# Fitting a minibinder to phosphinothricin N-acetyltransferase

This site on phosphinothricin N-acetyltransferase posed a mixed chemical problem. A helix displayed hydrophobic side chains among charged ones, while a neighbouring strand offered backbone groups for hydrogen bonding. A binder had to cover the nonpolar surface while compensating any polar groups that it shielded from water.

Target sequence: MGKQLLEAIIKESEAKGFWTLTAGIFPENIPSLRLHQSVGFRKVGIRQRIGKLNGVWRDVILLERRSQIVGID

Starting minibinder, 85 residues: MTREQVEAIKDIIRKVYETAEENGYKVSESEEEVLEKLERIYEENPEAEVNPSFEDRAGDEGDGSDLAELTFDFGPGITLPIRIQ

A model of the two together, with the target as the first chain:
């Protein structure tokens, strides 16, 4: 997904009071992992073999972004 | 979920469609269909809490037909997906 779309989702969600976003990314998708981490997502775990792609069950990396401006009290 | 939260989610959805169009992405469902489904979820589940989540599927399939999916999660079995391609 494009960086502009991800940034728009983050900005609008914070403006509307959401303090978390989650993401699920296949481990092989390095560009997406780098993009998400660059905007504040961090890995919180691995969901084992829950994503099926081309007939193969694959792990999905679970990431979470915690807003630093919403829900800080 | 409150009426104010529903309207906030609608604004997020509108922004997603606007941004997708500006960047040449297609969304599988129409904006109207998504907004109507959100209203039905609210009517049927007024006490549900909502949590946005995102799944990036680009780069793993080779055909790239579904690039991403934004999902509003209202609890077990109650989701509102927006598939971006």
């Amino acid at each position: 997904m494009g960086k502009q779309l991800l940034e728009a989702i983050i900005k609008e969600s914070e403006a509307k009071g959401f303090w978390t976003l989650t993401a699920g990314i296949f481990p092989e998708n390095i560009p997406s992992l780098r993009l998400h981490q660059s905007v504040g997502f961090r890995k919180v775990g691995i969901r084992q073999r829950i994503g099926k792609l081309n007939g193969v069950w694959r792990d999905v990396i679970l990431l979470e972004r915690r807003s630093q401006i919403v829900g800080i009290d | 979920m409150t009426r104010e939260q529903v309207e906030a989610i609608k604004d997020i959805i509108r922004k997603v469609y606007e941004t997708a169009e500006e960047n040449g992405y297609k969304v599988s469902e129409s904006e109207e269909e998504v907004l109507e489904k959100l209203e039905r979820i609210y009517e049927e589940n007024p006490e549900a809490e909502v949590n946005p989540s995102f799944e990036d599927r680009a780069g793993d399939e080779g055909d790239g037909s579904d690039l991403a999916e934004l999902t509003f999660d209202f609890g077990p079995g109650i989701t509102l997906p927006i598939r971006i391609q």

The binder's first helix lay against the target helix, and its first strand paired with the backbone of target T22 and G24. Each trial mutated the best design so far, called the parent sequence, and was compared with it. All structures and binding effects were computed, not measured.

## Trial 1: Y25F

Binder Y25, in a loop, formed a hydrogen bond to the backbone of target G2. Removing its hydroxyl left computed binding about the same. F25 only grazed target G2 and L5, suggesting that the lost bond had contributed little.

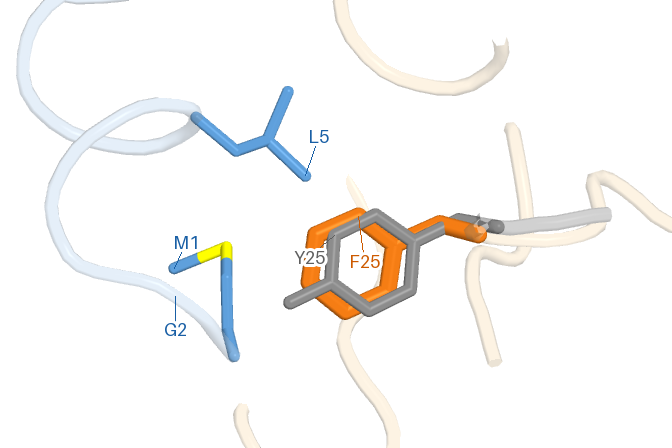
Y25F near target M1, G2 and L5, with the old side chain gray, the new one orange and target residues blue. Dashes in these pictures mark polar contacts in a single prediction; a bond that most other predictions lack is treated as absent in the text.

## Trial 2: V16T

V16, in the binder's first helix, lightly touched target L5 and I9. The threonine variant ranked level with the parent sequence. T16 kept those marginal contacts, probably because it resembled valine in shape, although binder D60 lost contact with target L53.

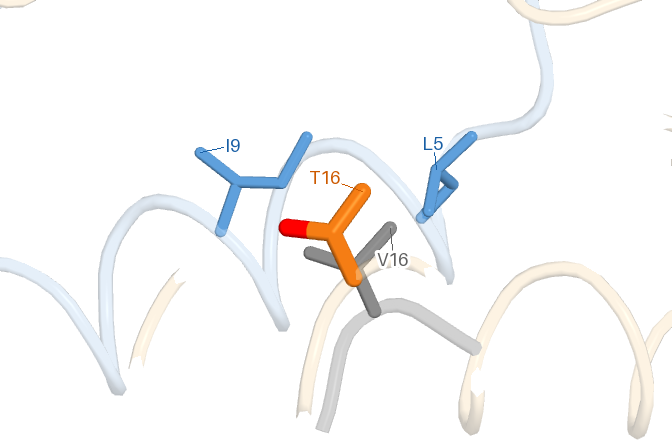
V16T beside target L5 and I9.

## Trial 3: F54Q+D60H

Binder strand residue F54 packed against target M1, I9, A23 and H36 and paired with the backbone of T22 and G24. Binder loop residue D60 touched target L53. The double mutant ranked worse and could not be placed reliably. A polar amide probably suited the largely nonpolar surroundings of F54 poorly, but the two effects were not separated.

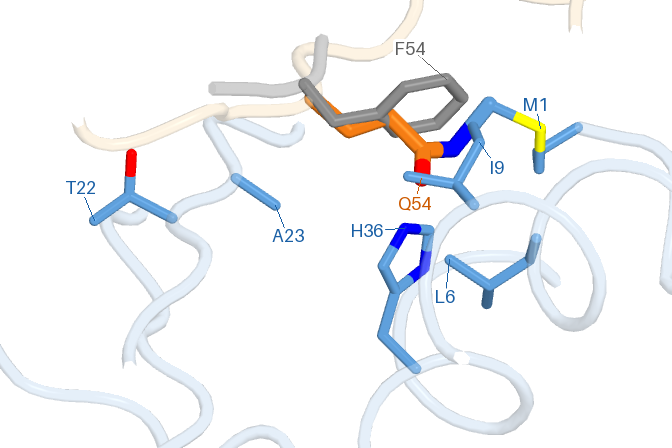
F54Q with target M1, L6, I9, A23 and H36.

## Trial 4: A58S

The backbone of binder loop residue A58 hydrogen-bonded to target N29. With serine, the modelled interaction was essentially unchanged. S58 kept that bond, touched target M1 and bonded to its backbone, a gain perhaps offset by the cost of removing water from the hydroxyl.

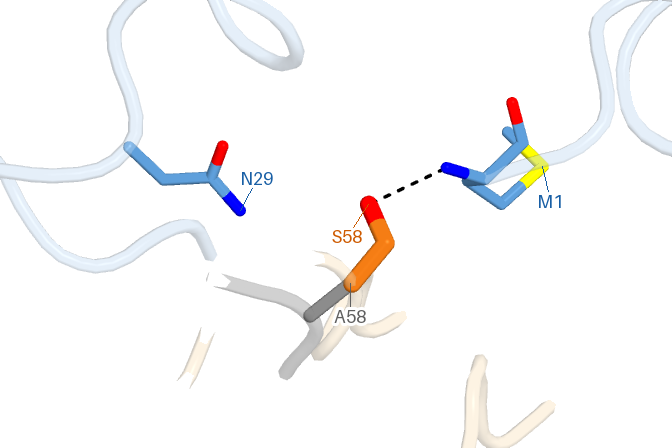
A58S near target M1 and N29.

## Trial 5: D56E

D56, in the binder's first strand, paired with the backbone of target G24 and both touched and hydrogen-bonded to S32. Glutamate came out ahead in the prediction and entered the parent sequence.

E56 retained both bonds. Binder F54 gained contact with target L6 and binder R57 with target F26, while binder D60 left target L53. The longer acid may have let this particular strand sequence settle more favorably.

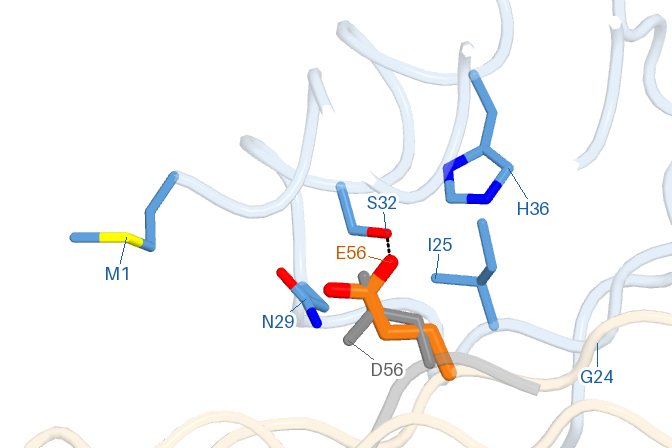
D56E among target G24, N29, S32 and H36.

## Trial 6: A68M

A68, in the binder's second strand, had no persistent target contact. Methionine made no appreciable difference to the ranking. M68 reached target G2 and L5, and binder L70 gained contact with target I9, so added packing did not guarantee a predicted benefit.

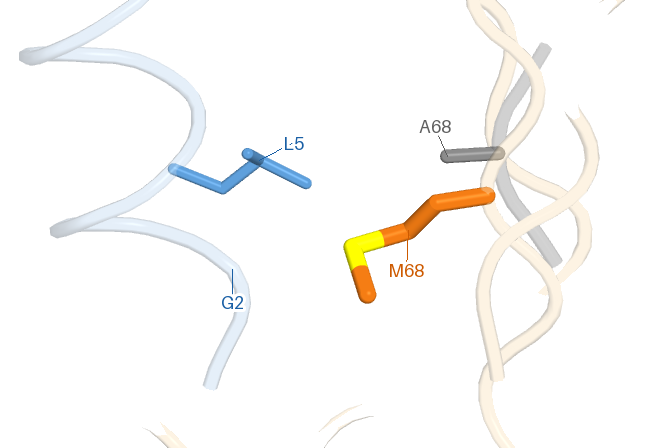
A68M beside target G2 and L5.

## Trial 7: E56Q+R57T

Binder E56 bonded to target G24 and S32, and the adjacent binder loop residue R57 rested on target F26. Replacing both with uncharged residues was predicted to destabilize the complex.

Q56 kept only the S32 bond, T57 had no lasting contact, and binder F54 also lost its backbone bond to target G24. Loosened strand pairing plausibly explained the decline, though either mutation could have caused it.

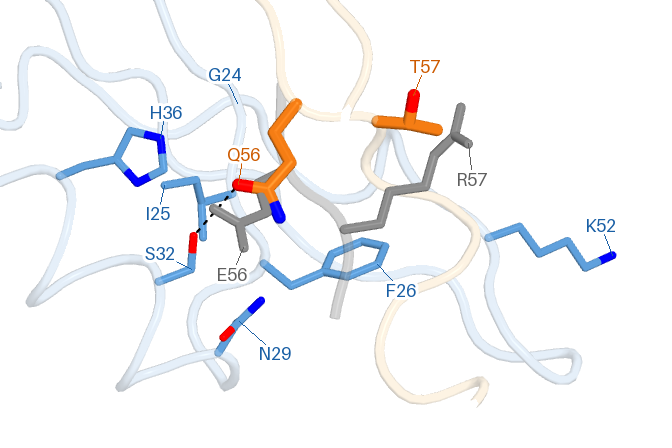
E56Q+R57T with target G24, F26 and S32.

## Trial 8: E61N

Binder loop residue E61 made no consistent contact with the target. Computed binding held steady with asparagine. N61 also found no partner, so the charge here apparently mattered little.

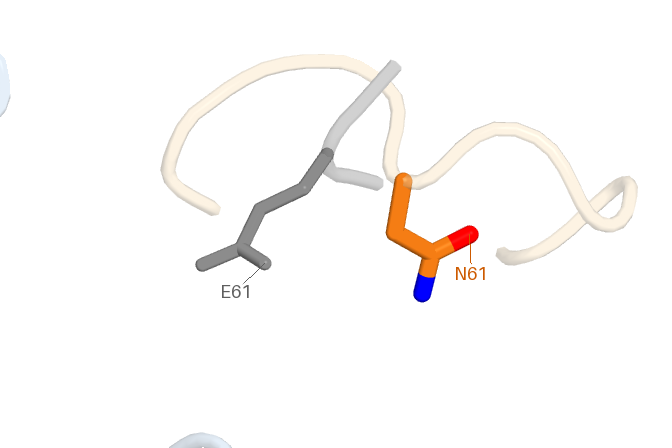
E61N with the old binder overlaid on the new pose and no target residue close enough to draw.

## Trial 9: T19V+A58P

Binder helix residue T19 lay against target L5 and A8, and binder A58 against target N29. The pair of mutations ranked about even with the parent sequence. V19, similar in shape to threonine, kept the same partners. P58 met target F26 and L53, while binder F54 lost target L6, so gains and losses may have cancelled.

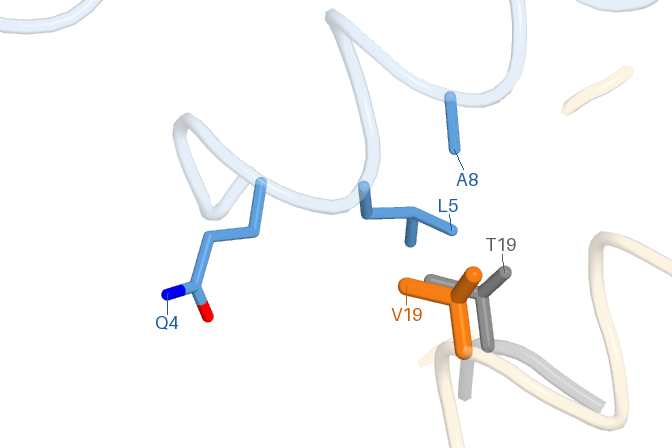
T19V near target Q4, L5 and A8.

## Trial 10: F54D

Binder F54 now contacted target L6, I9 and A23, with its backbone still paired to T22 and G24. Computed binding went down with aspartate, and no dependable binding geometry emerged. Burying a charge among nonpolar side chains was the likely penalty, consistent with the earlier result involving glutamine.

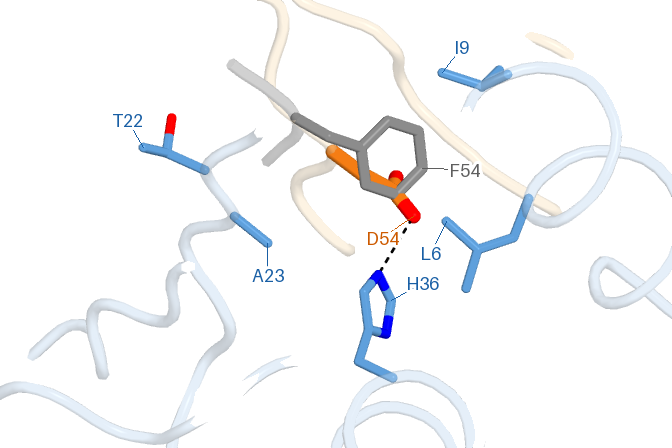
F54D with target L6, I9, T22 and A23.

## Trial 11: I12R+D60S

Binder helix residue I12 nestled among target E12, S13, K16 and F18, whereas binder D60 only brushed target L53 and N54. This variant ranked far worse, and its position on the target was uncertain. Arginine, long and charged, probably fitted poorly between the aromatic ring and the lysine, although a contribution from D60S could not be excluded.

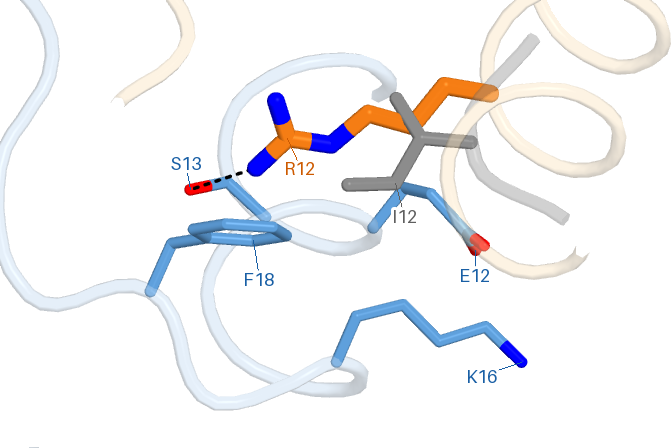
I12R among target E12, S13, K16 and F18.

## Trial 12: P52I

P52, in the binder's first strand, packed against target F18 and L21. With isoleucine the modelled interaction got stronger, and the mutation was carried forward.

I52 preserved both contacts and added backbone hydrogen bonding to target T22. Proline lacked the backbone NH needed to donate such a bond, so isoleucine probably extended the strand pairing while keeping the hydrophobic patch covered.

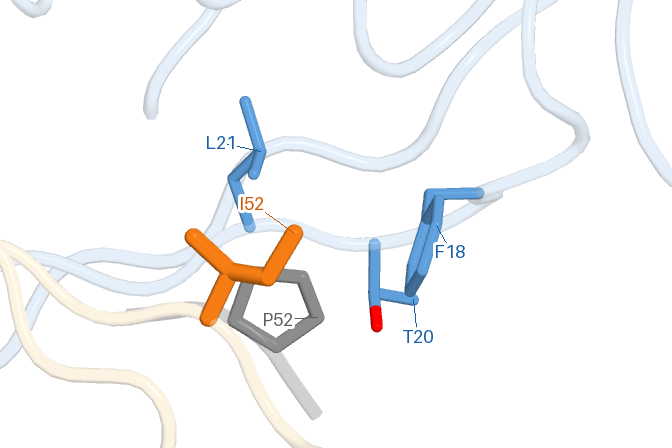
P52I beside target F18, T20 and L21.

## Trial 13: Q5M+F54L

Binder helix residue Q5 had no stable contact, while binder F54 touched target M1, L6, I9, L21, A23 and F41. The combination ranked better and became the parent sequence.

M5 reached target F18. L54 kept the backbone bonds to target T22 and G24 but packed only against A23. Target I9 gained contact with binder L70 and lost it with binder V16. Extra nonpolar cover on target F18 may have helped while leucine kept the strand position hydrophobic, but neither mutation was tested alone.

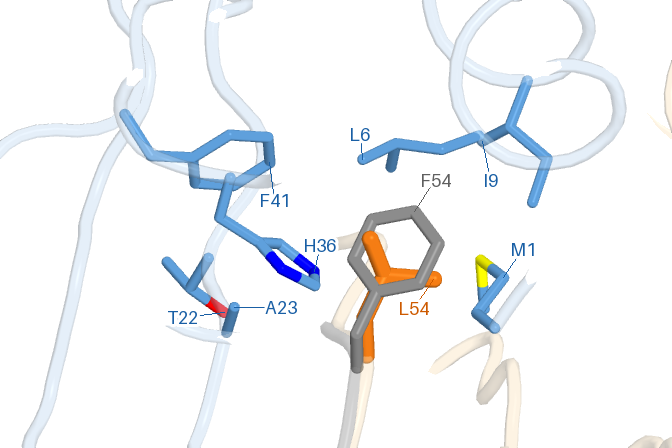
F54L with target M1, L6, I9, A23 and F41.

## Trial 14: E56D+T71V

Binder E56 now touched target M1 and H36 and bonded to the backbones of M1 and G24. T71, in the binder's second strand, had no regular partner. Together the mutations were predicted to stabilize the complex, and both were kept.

D56 retained the G24 pairing, packed against target I25 and F26, and hydrogen-bonded to N29 and the F26 backbone. Binder V16 and S53 gained target I9 and T22, respectively, and binder L54 exchanged target A23 for M1. The shorter acid may have suited the remodelled strand, although it had ranked below glutamate earlier. V71 made no steady contact but could have helped through valine's preference for strands.

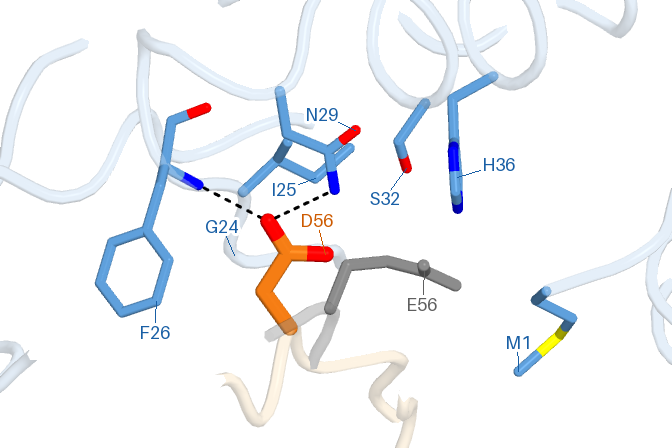
E56D among target M1, G24, I25, F26 and N29.

## Trial 15: D63N

Binder loop residue D63 had no sustained contact with the target. Its amide counterpart ranked about the same. N63 likewise stayed unengaged, and the contact lost between binder V16 and target I9 apparently cost little.

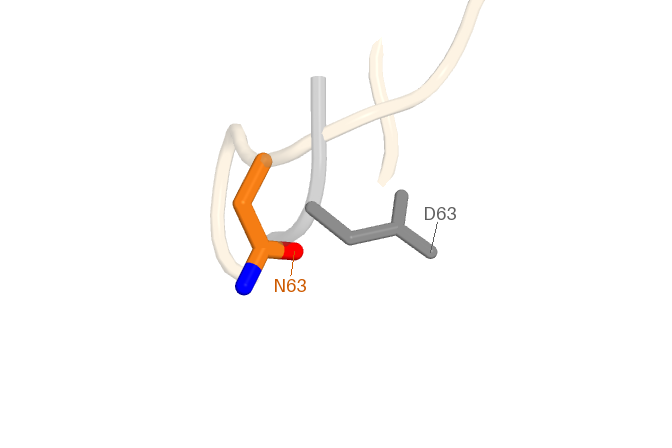
D63N, with no target residue near enough to draw.

## Trial 16: A58P

In this parent sequence, binder A58 only skimmed target F26. Proline left computed binding roughly where it was. P58 packed against target F26 and L53, and binder L54 regained target A23. These contacts did not explain the absence of a gain.

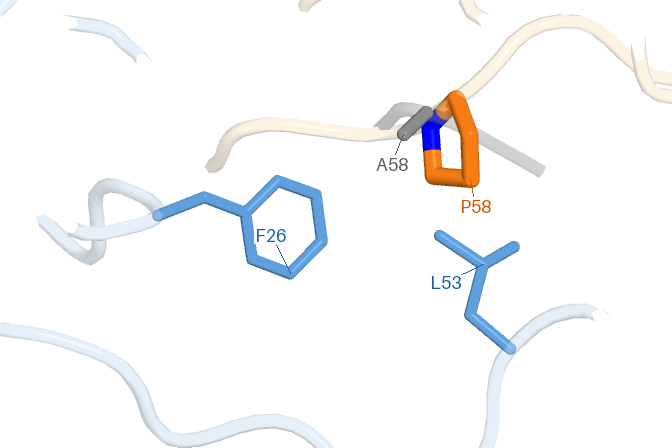
A58P beside target F26 and L53.

## Trial 17: N23E+G64P

Binder helix residue N23 touched target Q4, and binder loop residue G64 had no steady partner. The variant came out neither ahead nor behind in the prediction. E23 stayed against target Q4, while P64 reached target F26 and L53. As with P58, covering that patch from the loop seemed to add little.

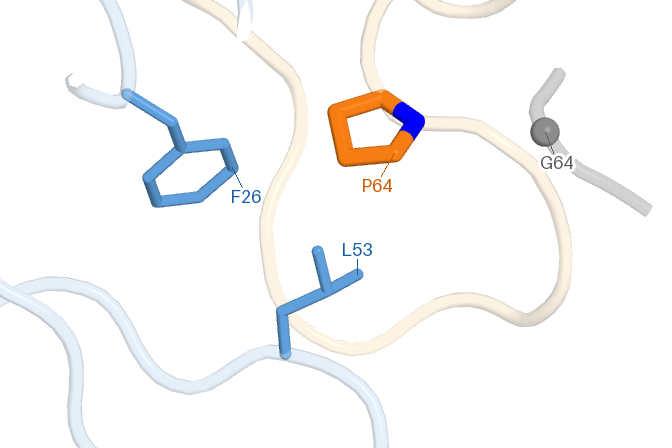
G64P near target F26 and L53, with the old binder overlaid on the new pose.

## Trial 18: A8G+N23E

In the binder's first helix, A8 rested on target K16 and N23 on target Q4. The modelled interaction changed little when both were replaced. G8 scarcely reached target K16 and E23 kept its contact, suggesting that the alanine methyl group was dispensable.

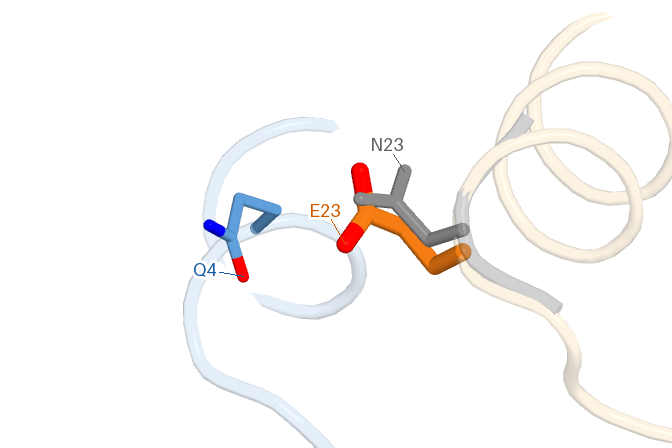
N23E beside target Q4.

## Trial 19: S53Q+D56W

Binder strand residue S53 packed against target T22, and binder D56 engaged target G24, I25, F26 and N29. Computed binding went down sharply with the two larger side chains.

Q53 hardly met target T22. W56 kept target G24 and I25 but lost F26 and N29. Binder L54 gained target I9 and A23, while binder V16 lost I9. The bulky indole probably could not replace the carboxylate's hydrogen bonds, though S53Q may have shared the blame.

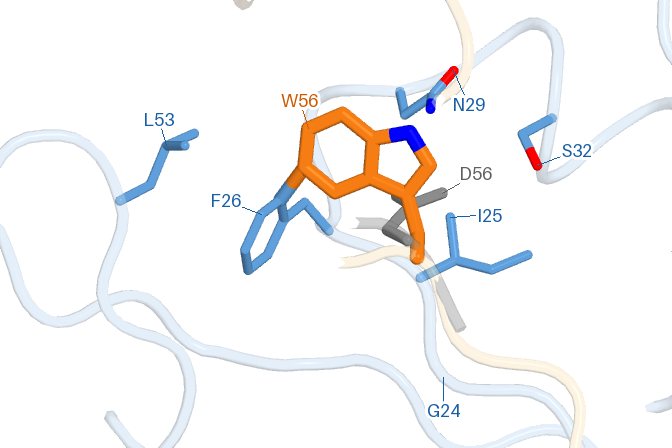
D56W among target G24, I25, F26 and N29.

## What the predictions favored

The best design came from trial 14 and ranked far better than the start. It carried Q5M+P52I+F54L+T71V, with position 56 restored to aspartate.

Final sequence: MTREMVEAIKDIIRKVYETAEENGYKVSESEEEVLEKLERIYEENPEAEVNISLEDRAGDEGDGSDLAELVFDFGPGITLPIRIQ

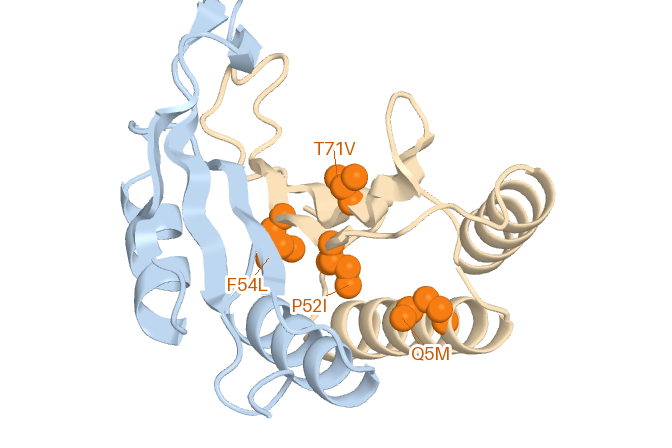
The final complex, with the target pale blue, the binder pale orange and side chains that differ from the start as orange spheres.

The predictions favored a binder strand paired with target T22 and G24 through positions 52, 54 and 56. Position 52 did best with a hydrophobic residue offering a backbone NH, 54 with leucine or phenylalanine, and 56 with an acid whose preferred length seemed to depend on its neighbours. On the binder helix, nonpolar M5 and I12 covered target F18, V16 and T19 met target L5, and D11 formed a salt bridge with target K16.

Mutations at binder positions 58, 61, 63, 64 and 68 brought no clear predicted benefit, even when they added contacts. The clearest thing to avoid was aspartate at binder position 54. Paired mutations also argued, less directly, against glutamine at 54, arginine at 12, and glutamine or tryptophan in place of the acid at 56.